An isoleucine on a beta strand, with arginine-bearing loops to one side and a helix to the other, marks this site on bacterial small ribosomal subunit protein bS16. The binder is an antibody Fv. Its structures and binding effects are all predictions, and nothing here has been measured.

Target: MATVAIRLKRMGTKKKPHNRIIVIDRQRARDGRAIEEVGYYDASKQPPLVKMDVERIRYWVSQGAACSPTVKTLFKRYVAAGAGTAPAA

Starting design: VH: QVQLVESGGGVVQPGRSLRLSCAASGFTFSDYHMHWIRQSPGKGLEWVAIIYFSDTLKYYADSVKGRFTISRDNSKNTLYLQMNSLRAEDTAVYYCAKNGRSFFGGPYGSDVWGQGTTVTVSS VL: DIQMTQSPSTLSTSVGDRVTITCRASQSVYSYLAWYQQKPGKAPKLLIYKASMLHSGVPSRFSGSGSGTEFTLTISSLQPDDFATYYCQQVYATYTFGQGTKLEIK

Folding the sequences together gives this model.
Amino acid sequence: MATVAIRLKRMGTKKKPHNRIIVIDRQRARDGRAIEEVGYYDASKQPPLVKMDVERIRYWVSQGAACSPTVKTLFKRYVAAGAGTAPAA
Amino acid sequence: QVQLVESGGGVVQPGRSLRLSCAASGFTFSDYHMHWIRQSPGKGLEWVAIIYFSDTLKYYADSVKGRFTISRDNSKNTLYLQMNSLRAEDTAVYYCAKNGRSFFGGPYGSDVWGQGTTVTVSS
Amino acid sequence: DIQMTQSPSTLSTSVGDRVTITCRASQSVYSYLAWYQQKPGKAPKLLIYKASMLHSGVPSRFSGSGSGTEFTLTISSLQPDDFATYYCQQVYATYTFGQGTKLEIK
Repeated sequence: MATVAIRLKRMGTKKKPHNRIIVIDRQRARDGRAIEEVGYYDASKQPPLVKMDVERIRYWVSQGAACSPTVKTLFKRYVAAGAGTAPAA
Repeated sequence: QVQLVESGGGVVQPGRSLRLSCAASGFTFSDYHMHWIRQSPGKGLEWVAIIYFSDTLKYYADSVKGRFTISRDNSKNTLYLQMNSLRAEDTAVYYCAKNGRSFFGGPYGSDVWGQGTTVTVSS
Repeated sequence: DIQMTQSPSTLSTSVGDRVTITCRASQSVYSYLAWYQQKPGKAPKLLIYKASMLHSGVPSRFSGSGSGTEFTLTISSLQPDDFATYYCQQVYATYTFGQGTKLEIK
């Protein structure tokens, strides 16, 4: 069931993180390669840049994907802010 | 250039098995999800199966679930379809197709197709 | 599975005409829809991805629109090379195709 996961993949430095939000196969997780990329998170921006494909994330969750704690938190905030619809920015 | 070539089609009796192969070239095969798609006069285009680049994650159309197995060998740049318990309604041209992207933006569509291999299931 | 229904099934038309083909999904597929062109004896070719984005090398007379359950492929001024069969495909889940629209010379 939880053979698929949604997590952040770090692309930047510790102080200036640039993250992709990726779907991975847990059986191949050591390769680090994504099945899909479903968003982006850049905490170095003011305000932080968050882009999430809400519909695609919901699809994978419906297929049994496990979200990391950080992805769960970002997703809740993103949806609550109404950013799941086409935001102006 | 990017190329997909299917083989292994033929005429078989109902209940028999057949294995299709698809040789890939001109791109990094192991980076891409791959599909089998079939076409018949009665049903048009019908998606059959996907295998992800990881070779362990696979999904099937309900019409073939339990009878067909998609697999891949990334070291040989080859996609396979094992077709068991064949039925007359499986008669079609079978295409191998490359997913248009392996990353961001979700599913894309199939941007490269082979020329197809014909499977005829008849008594 | 998500059913895809195209209309019309066959369209007789002339060079220079504006052509519209529709595709309807039995449930929302958001913008995860592709359009293909197929000529006799050949594999389909991708025209449009993500409902409205032109695939590389596709002439600009082709355009796609729609989201959710209703989608349209438009050819703004039909050329002789455009007589073919057109398919939509939802690529959200289970990757189902429409039954096709054959575009014929009037």

Antibody residues are labelled HC (heavy chain) or LC (light chain) and numbered sequentially along each chain, and unlabelled residues are the target's. At the start, HC H33, HC Y52 and HC F53 surround that isoleucine, I35. HC D31 and HC D55 form salt bridges with R33 and R28, while LC tyrosines line the helix at E55, R56 and Y59. Each mutant is made from, and compared with, the working design, the best so far.

The first mutant, HC S102N with LC Y30N and LC Y32I, is predicted to bind more weakly. No reliable pose emerges, so the explanation rests on the old contacts. LC Y30 lies against E55, and LC Y32 hydrogen-bonds to D53 while covering R56. Both rings go, and isoleucine cannot supply that bond. HC S102 has no stable contact to lose.

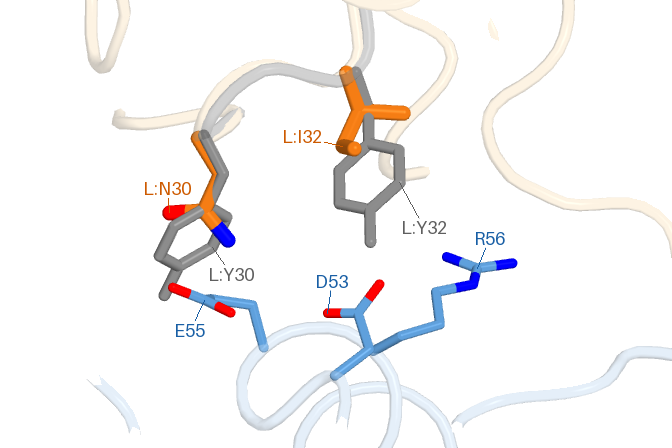
LC Y32I and LC Y30N near D53, E55 and R56, overlaid on the earlier pose, with old side chains gray, new ones orange and target residues blue. Dashes in these pictures mark polar contacts in a single prediction; the description keeps to bonds found in a majority of the models.

Pairing HC D31E with HC Y52F is expected to hurt, and leaves the pose uncertain. Glutamate keeps the charge that attracts R33 but may be too long for the bridge. Phenylalanine keeps the ring that meets I35 and W60. Their separate effects are unknown.

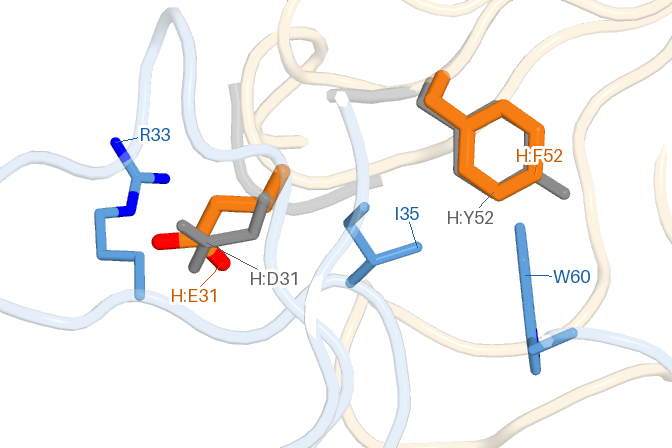
HC Y52F and HC D31E with R33, I35 and W60.

With HC F53Y and HC F104L, predicted binding is about unchanged. The tyrosine gains a hydrogen bond to the R33 backbone and stays against R33 and I35, but leaves A34. The leucine only grazes E37, where phenylalanine covers E37 and G39. Gain and loss may cancel, and neither mutation is kept.

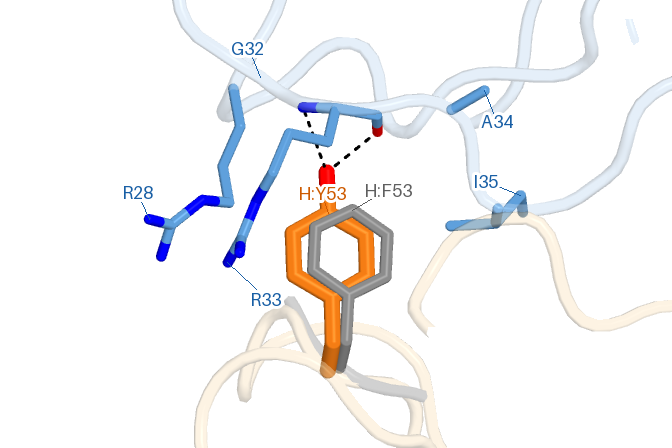
HC F53Y beside R28, G32, R33, A34 and I35.

HC D31L, HC D55N and LC Y30D make a poorer predicted binder with no dependable pose. The HC mutations neutralize the partners of R33 and R28, and the LC mutation puts an acid beside E55. Each is plausibly unfavorable electrostatically.

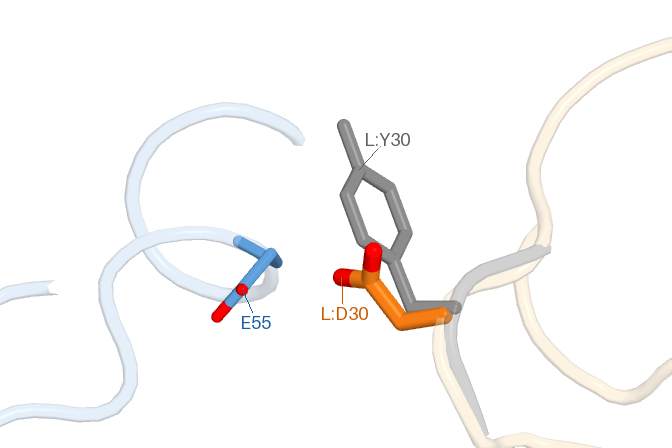
LC Y30D near E55, overlaid on the earlier pose.

Combining HC F103Y and LC Y32K is predicted to diminish binding, and the complex is unresolved. The first adds a hydroxyl to a ring resting on A34. The lysine could pair with D53, but it replaces a ring against R56 with a like charge.

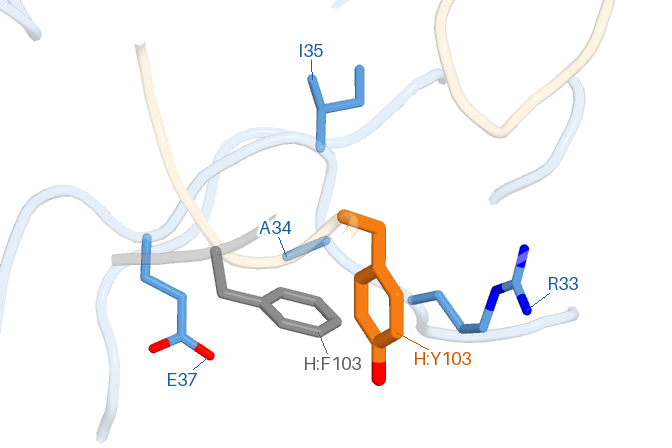
HC F103Y near R33, A34, I35 and E37, overlaid on the earlier pose.

The mutant carrying HC D55Q and LC Y92V is predicted to bind more weakly, again without a trustworthy pose. Glutamine cannot form the salt bridge with R28. Valine could keep the backbone hydrogen bond from LC 92 to R56, but offers Y59 less surface than tyrosine.

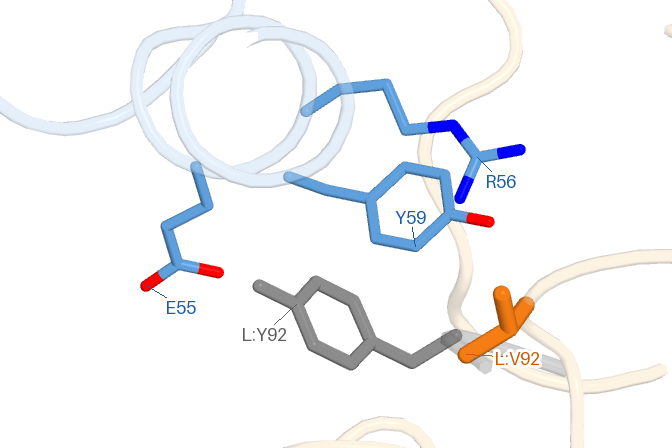
LC Y92V with E55, R56 and Y59.

Together, HC F53H, HC S54D and HC G106K are expected to hurt. The pose is indeterminate, but aspartate would face the like charge of D25, serine's hydrogen-bond partner. Histidine makes the contact with I35 more polar, and lysine may crowd a spot where glycine brushes E36, E37 and R56.

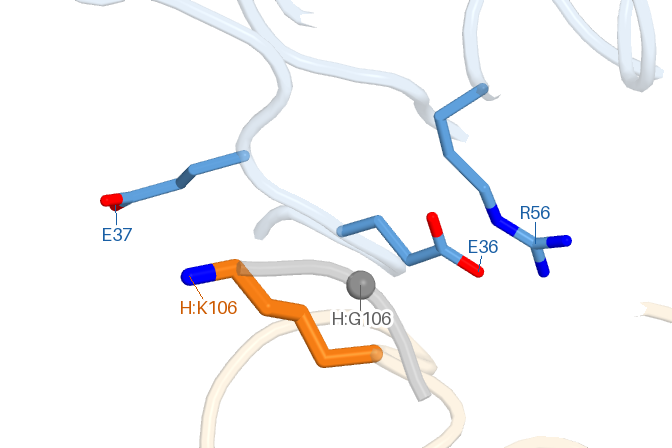
HC G106K near E36, E37 and R56, overlaid on the earlier pose.

A poorer predicted binder results from HC S30G, HC Y52A and HC T56Y, with no settled pose. Glycine can in principle keep the backbone bond to R33. Likelier costs are the ring removed from I35 and W60, and the bulk added where threonine hydrogen-bonds to D25 and Q27.

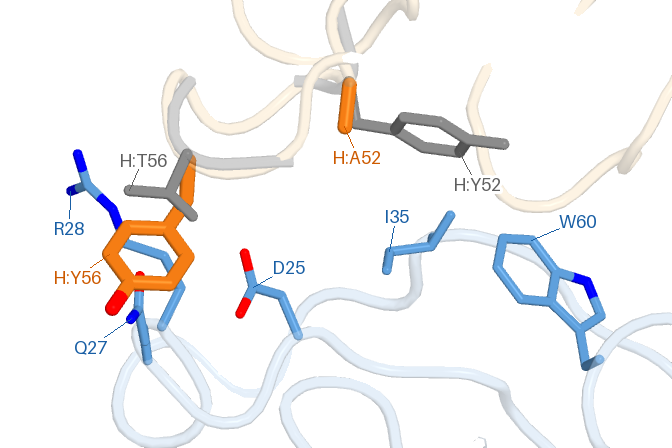
HC T56Y and HC Y52A near D25, Q27, R28, I35 and W60, overlaid on the earlier pose.

HC F53Y, this time with LC Y92D, is predicted to diminish binding and yields no firm pose. Since HC F53Y appeared in a neutral mutant, suspicion falls on the aspartate, which takes an aromatic partner from Y59 and brings negative charge near E55.

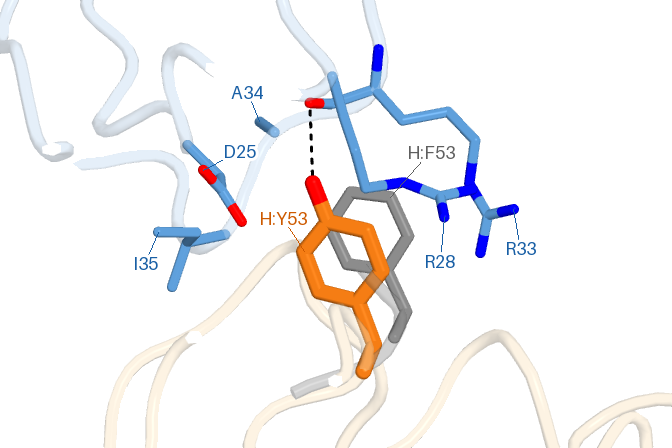
HC F53Y with D25, R28, R33, A34 and I35.

HC Y52F with HC S102I is predicted to bind more tightly. The phenylalanine still meets I35 and W60, so those contacts need no hydroxyl. The isoleucine reaches I35, which serine does not, and probably buries more of this hydrophobic side chain. The result also casts suspicion on HC D31E in the earlier pairing. Both mutations enter the working design.

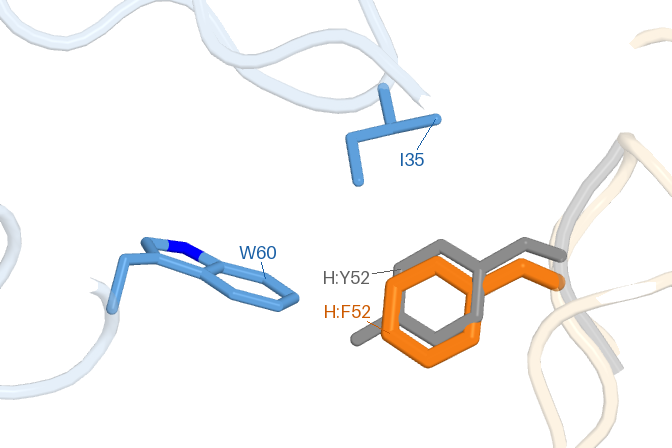
HC Y52F against I35 and W60.

HC Y108I, LC V91T and LC A93S leave predicted binding much the same and are set aside. HC 108 has no lasting contact either way, the threonine only skims R56, and serine rests on Y59 as alanine does. Little changes at the interface.

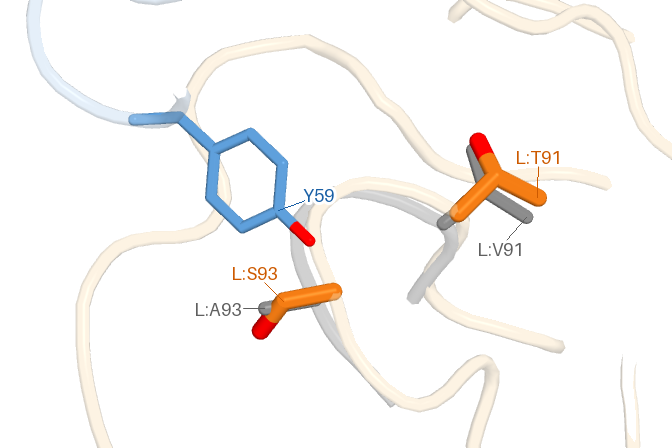
LC A93S and LC V91T with the target's Y59.

The pair HC F53N and HC S54T is predicted to boost binding. Asparagine gives up the ring's contact with I35, stays against R33 and hydrogen-bonds to the A34 backbone. Threonine keeps the hydrogen bond to D25 and, with its extra methyl, touches I35 in place of R28. HC S30 also gains a hydrogen bond to R33, while HC L57 leaves V4. The small polar groups may fit this strand edge better, and both are carried forward.

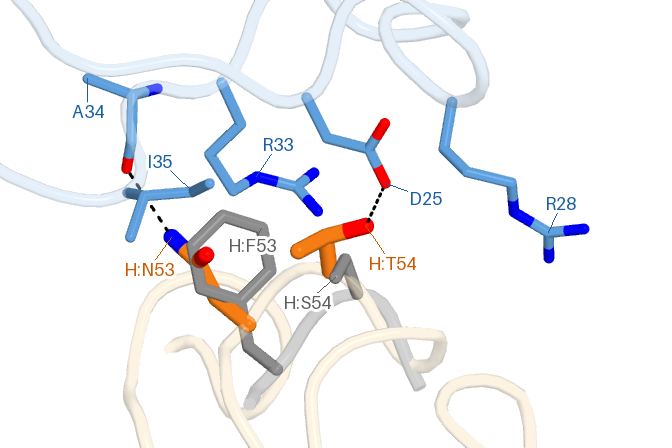
HC S54T and HC F53N with D25, R28, R33, A34 and I35.

HC F103E, LC S31K and LC Y95G give a better predicted binder and join the working design. Their own contacts do not explain it: the glutamate only grazes E37, where the ring now lay, and neither LC position engages the target steadily. The effect may be indirect. HC T54 shifts from I35 to R28, HC L57 returns to V4 and HC I102 settles against I35, though HC S30 loses its bond to R33.

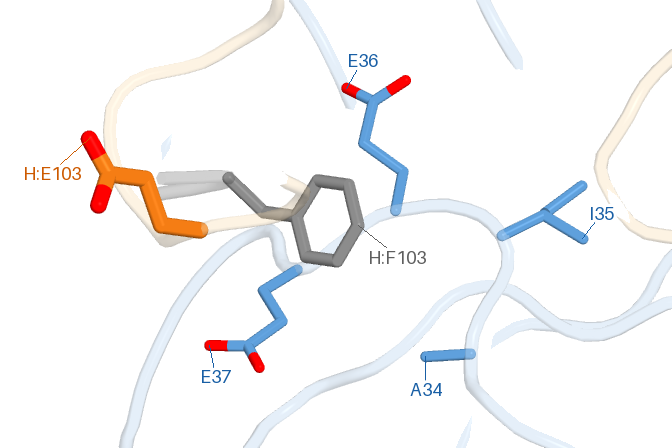
HC F103E near A34, I35, E36 and E37.

Adding HC Y59F and HC G106F is expected to hurt. HC F59 lies against W60, where tyrosine only brushes W60 and Q63, and LC Y92 gains a hydrogen bond to the E55 backbone. HC F106 makes just glancing contact with E36 and R56. These contacts do not account for the loss, though replacing glycine may strain the loop. Both are dropped.

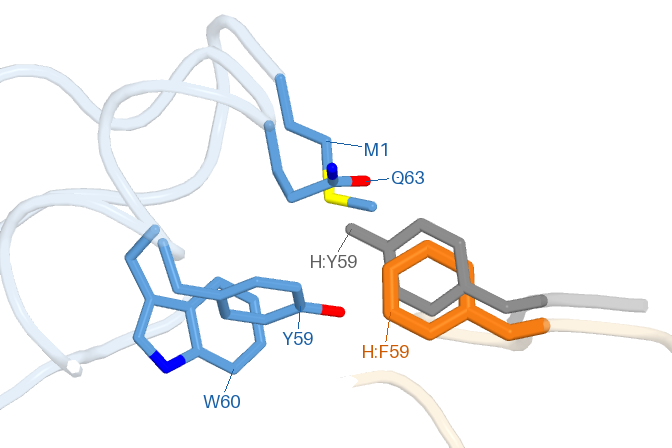
HC Y59F with the target's M1, Y59, W60 and Q63.

HC I102P with LC Y92F makes little difference to predicted binding and is not kept. Proline loses isoleucine's contacts with I35 and E36, and LC Y32 loses its bond to D53. In possible compensation, LC F92 keeps the tyrosine's contacts and also lies against R56, HC T54 meets I35, and HC S30 and HC Y59 hydrogen-bond to R33 and Q63.

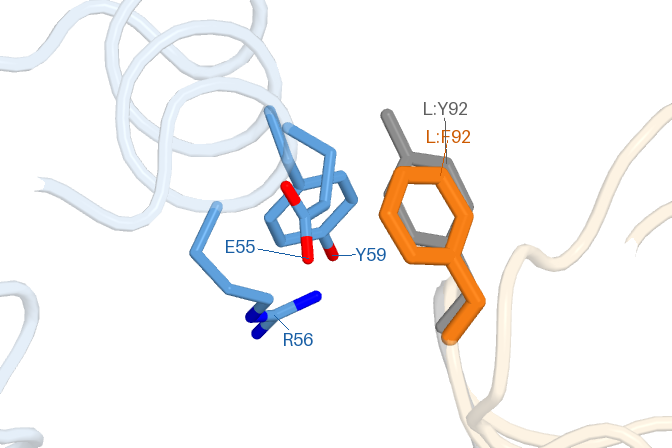
LC Y92F with E55, R56 and Y59.

The best design overall carries HC Y52F, F53N, S54T, S102I and F103E, with LC S31K and Y95G. It is predicted to bind far more tightly than the start, with a confidently modelled interface.

Final design: VH: QVQLVESGGGVVQPGRSLRLSCAASGFTFSDYHMHWIRQSPGKGLEWVAIIFNTDTLKYYADSVKGRFTISRDNSKNTLYLQMNSLRAEDTAVYYCAKNGRIEFGGPYGSDVWGQGTTVTVSS VL: DIQMTQSPSTLSTSVGDRVTITCRASQSVYKYLAWYQQKPGKAPKLLIYKASMLHSGVPSRFSGSGSGTEFTLTISSLQPDDFATYYCQQVYATGTFGQGTKLEIK

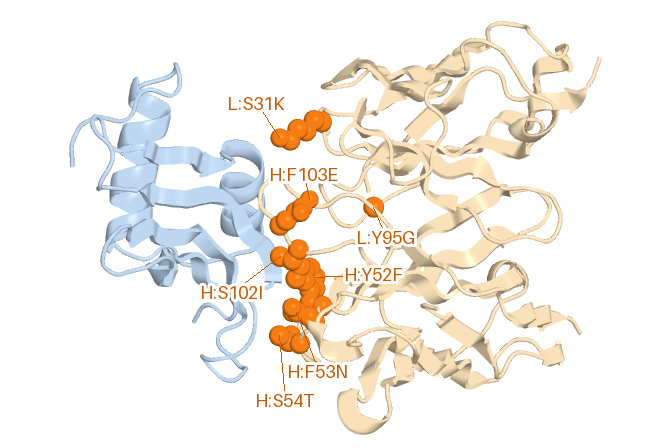
The final complex, target pale blue and binder pale orange, with side chains changed from the start as orange spheres.

The predictions favor a hydrophobic collar around I35, with a ring at HC 52 that also reaches W60, an aliphatic side chain at HC 102, and HC H33 bonding to the backbone. Beside it they favor aspartates at HC 31 and HC 55 for R33 and R28, and small neutral hydrogen-bonding residues at HC 53, 54 and 56 for the A34 backbone and D25. HC F104 covers the strand from V38 to Y40, and rings at LC 30, 32 and 92 cover the helix. Because the mutations come in groups, the cautions are inferences: avoid neutralizing the salt bridges, placing acids beside D25 or E55, stripping the rings from HC 52 or the LC contacts, and putting bulk at HC G106.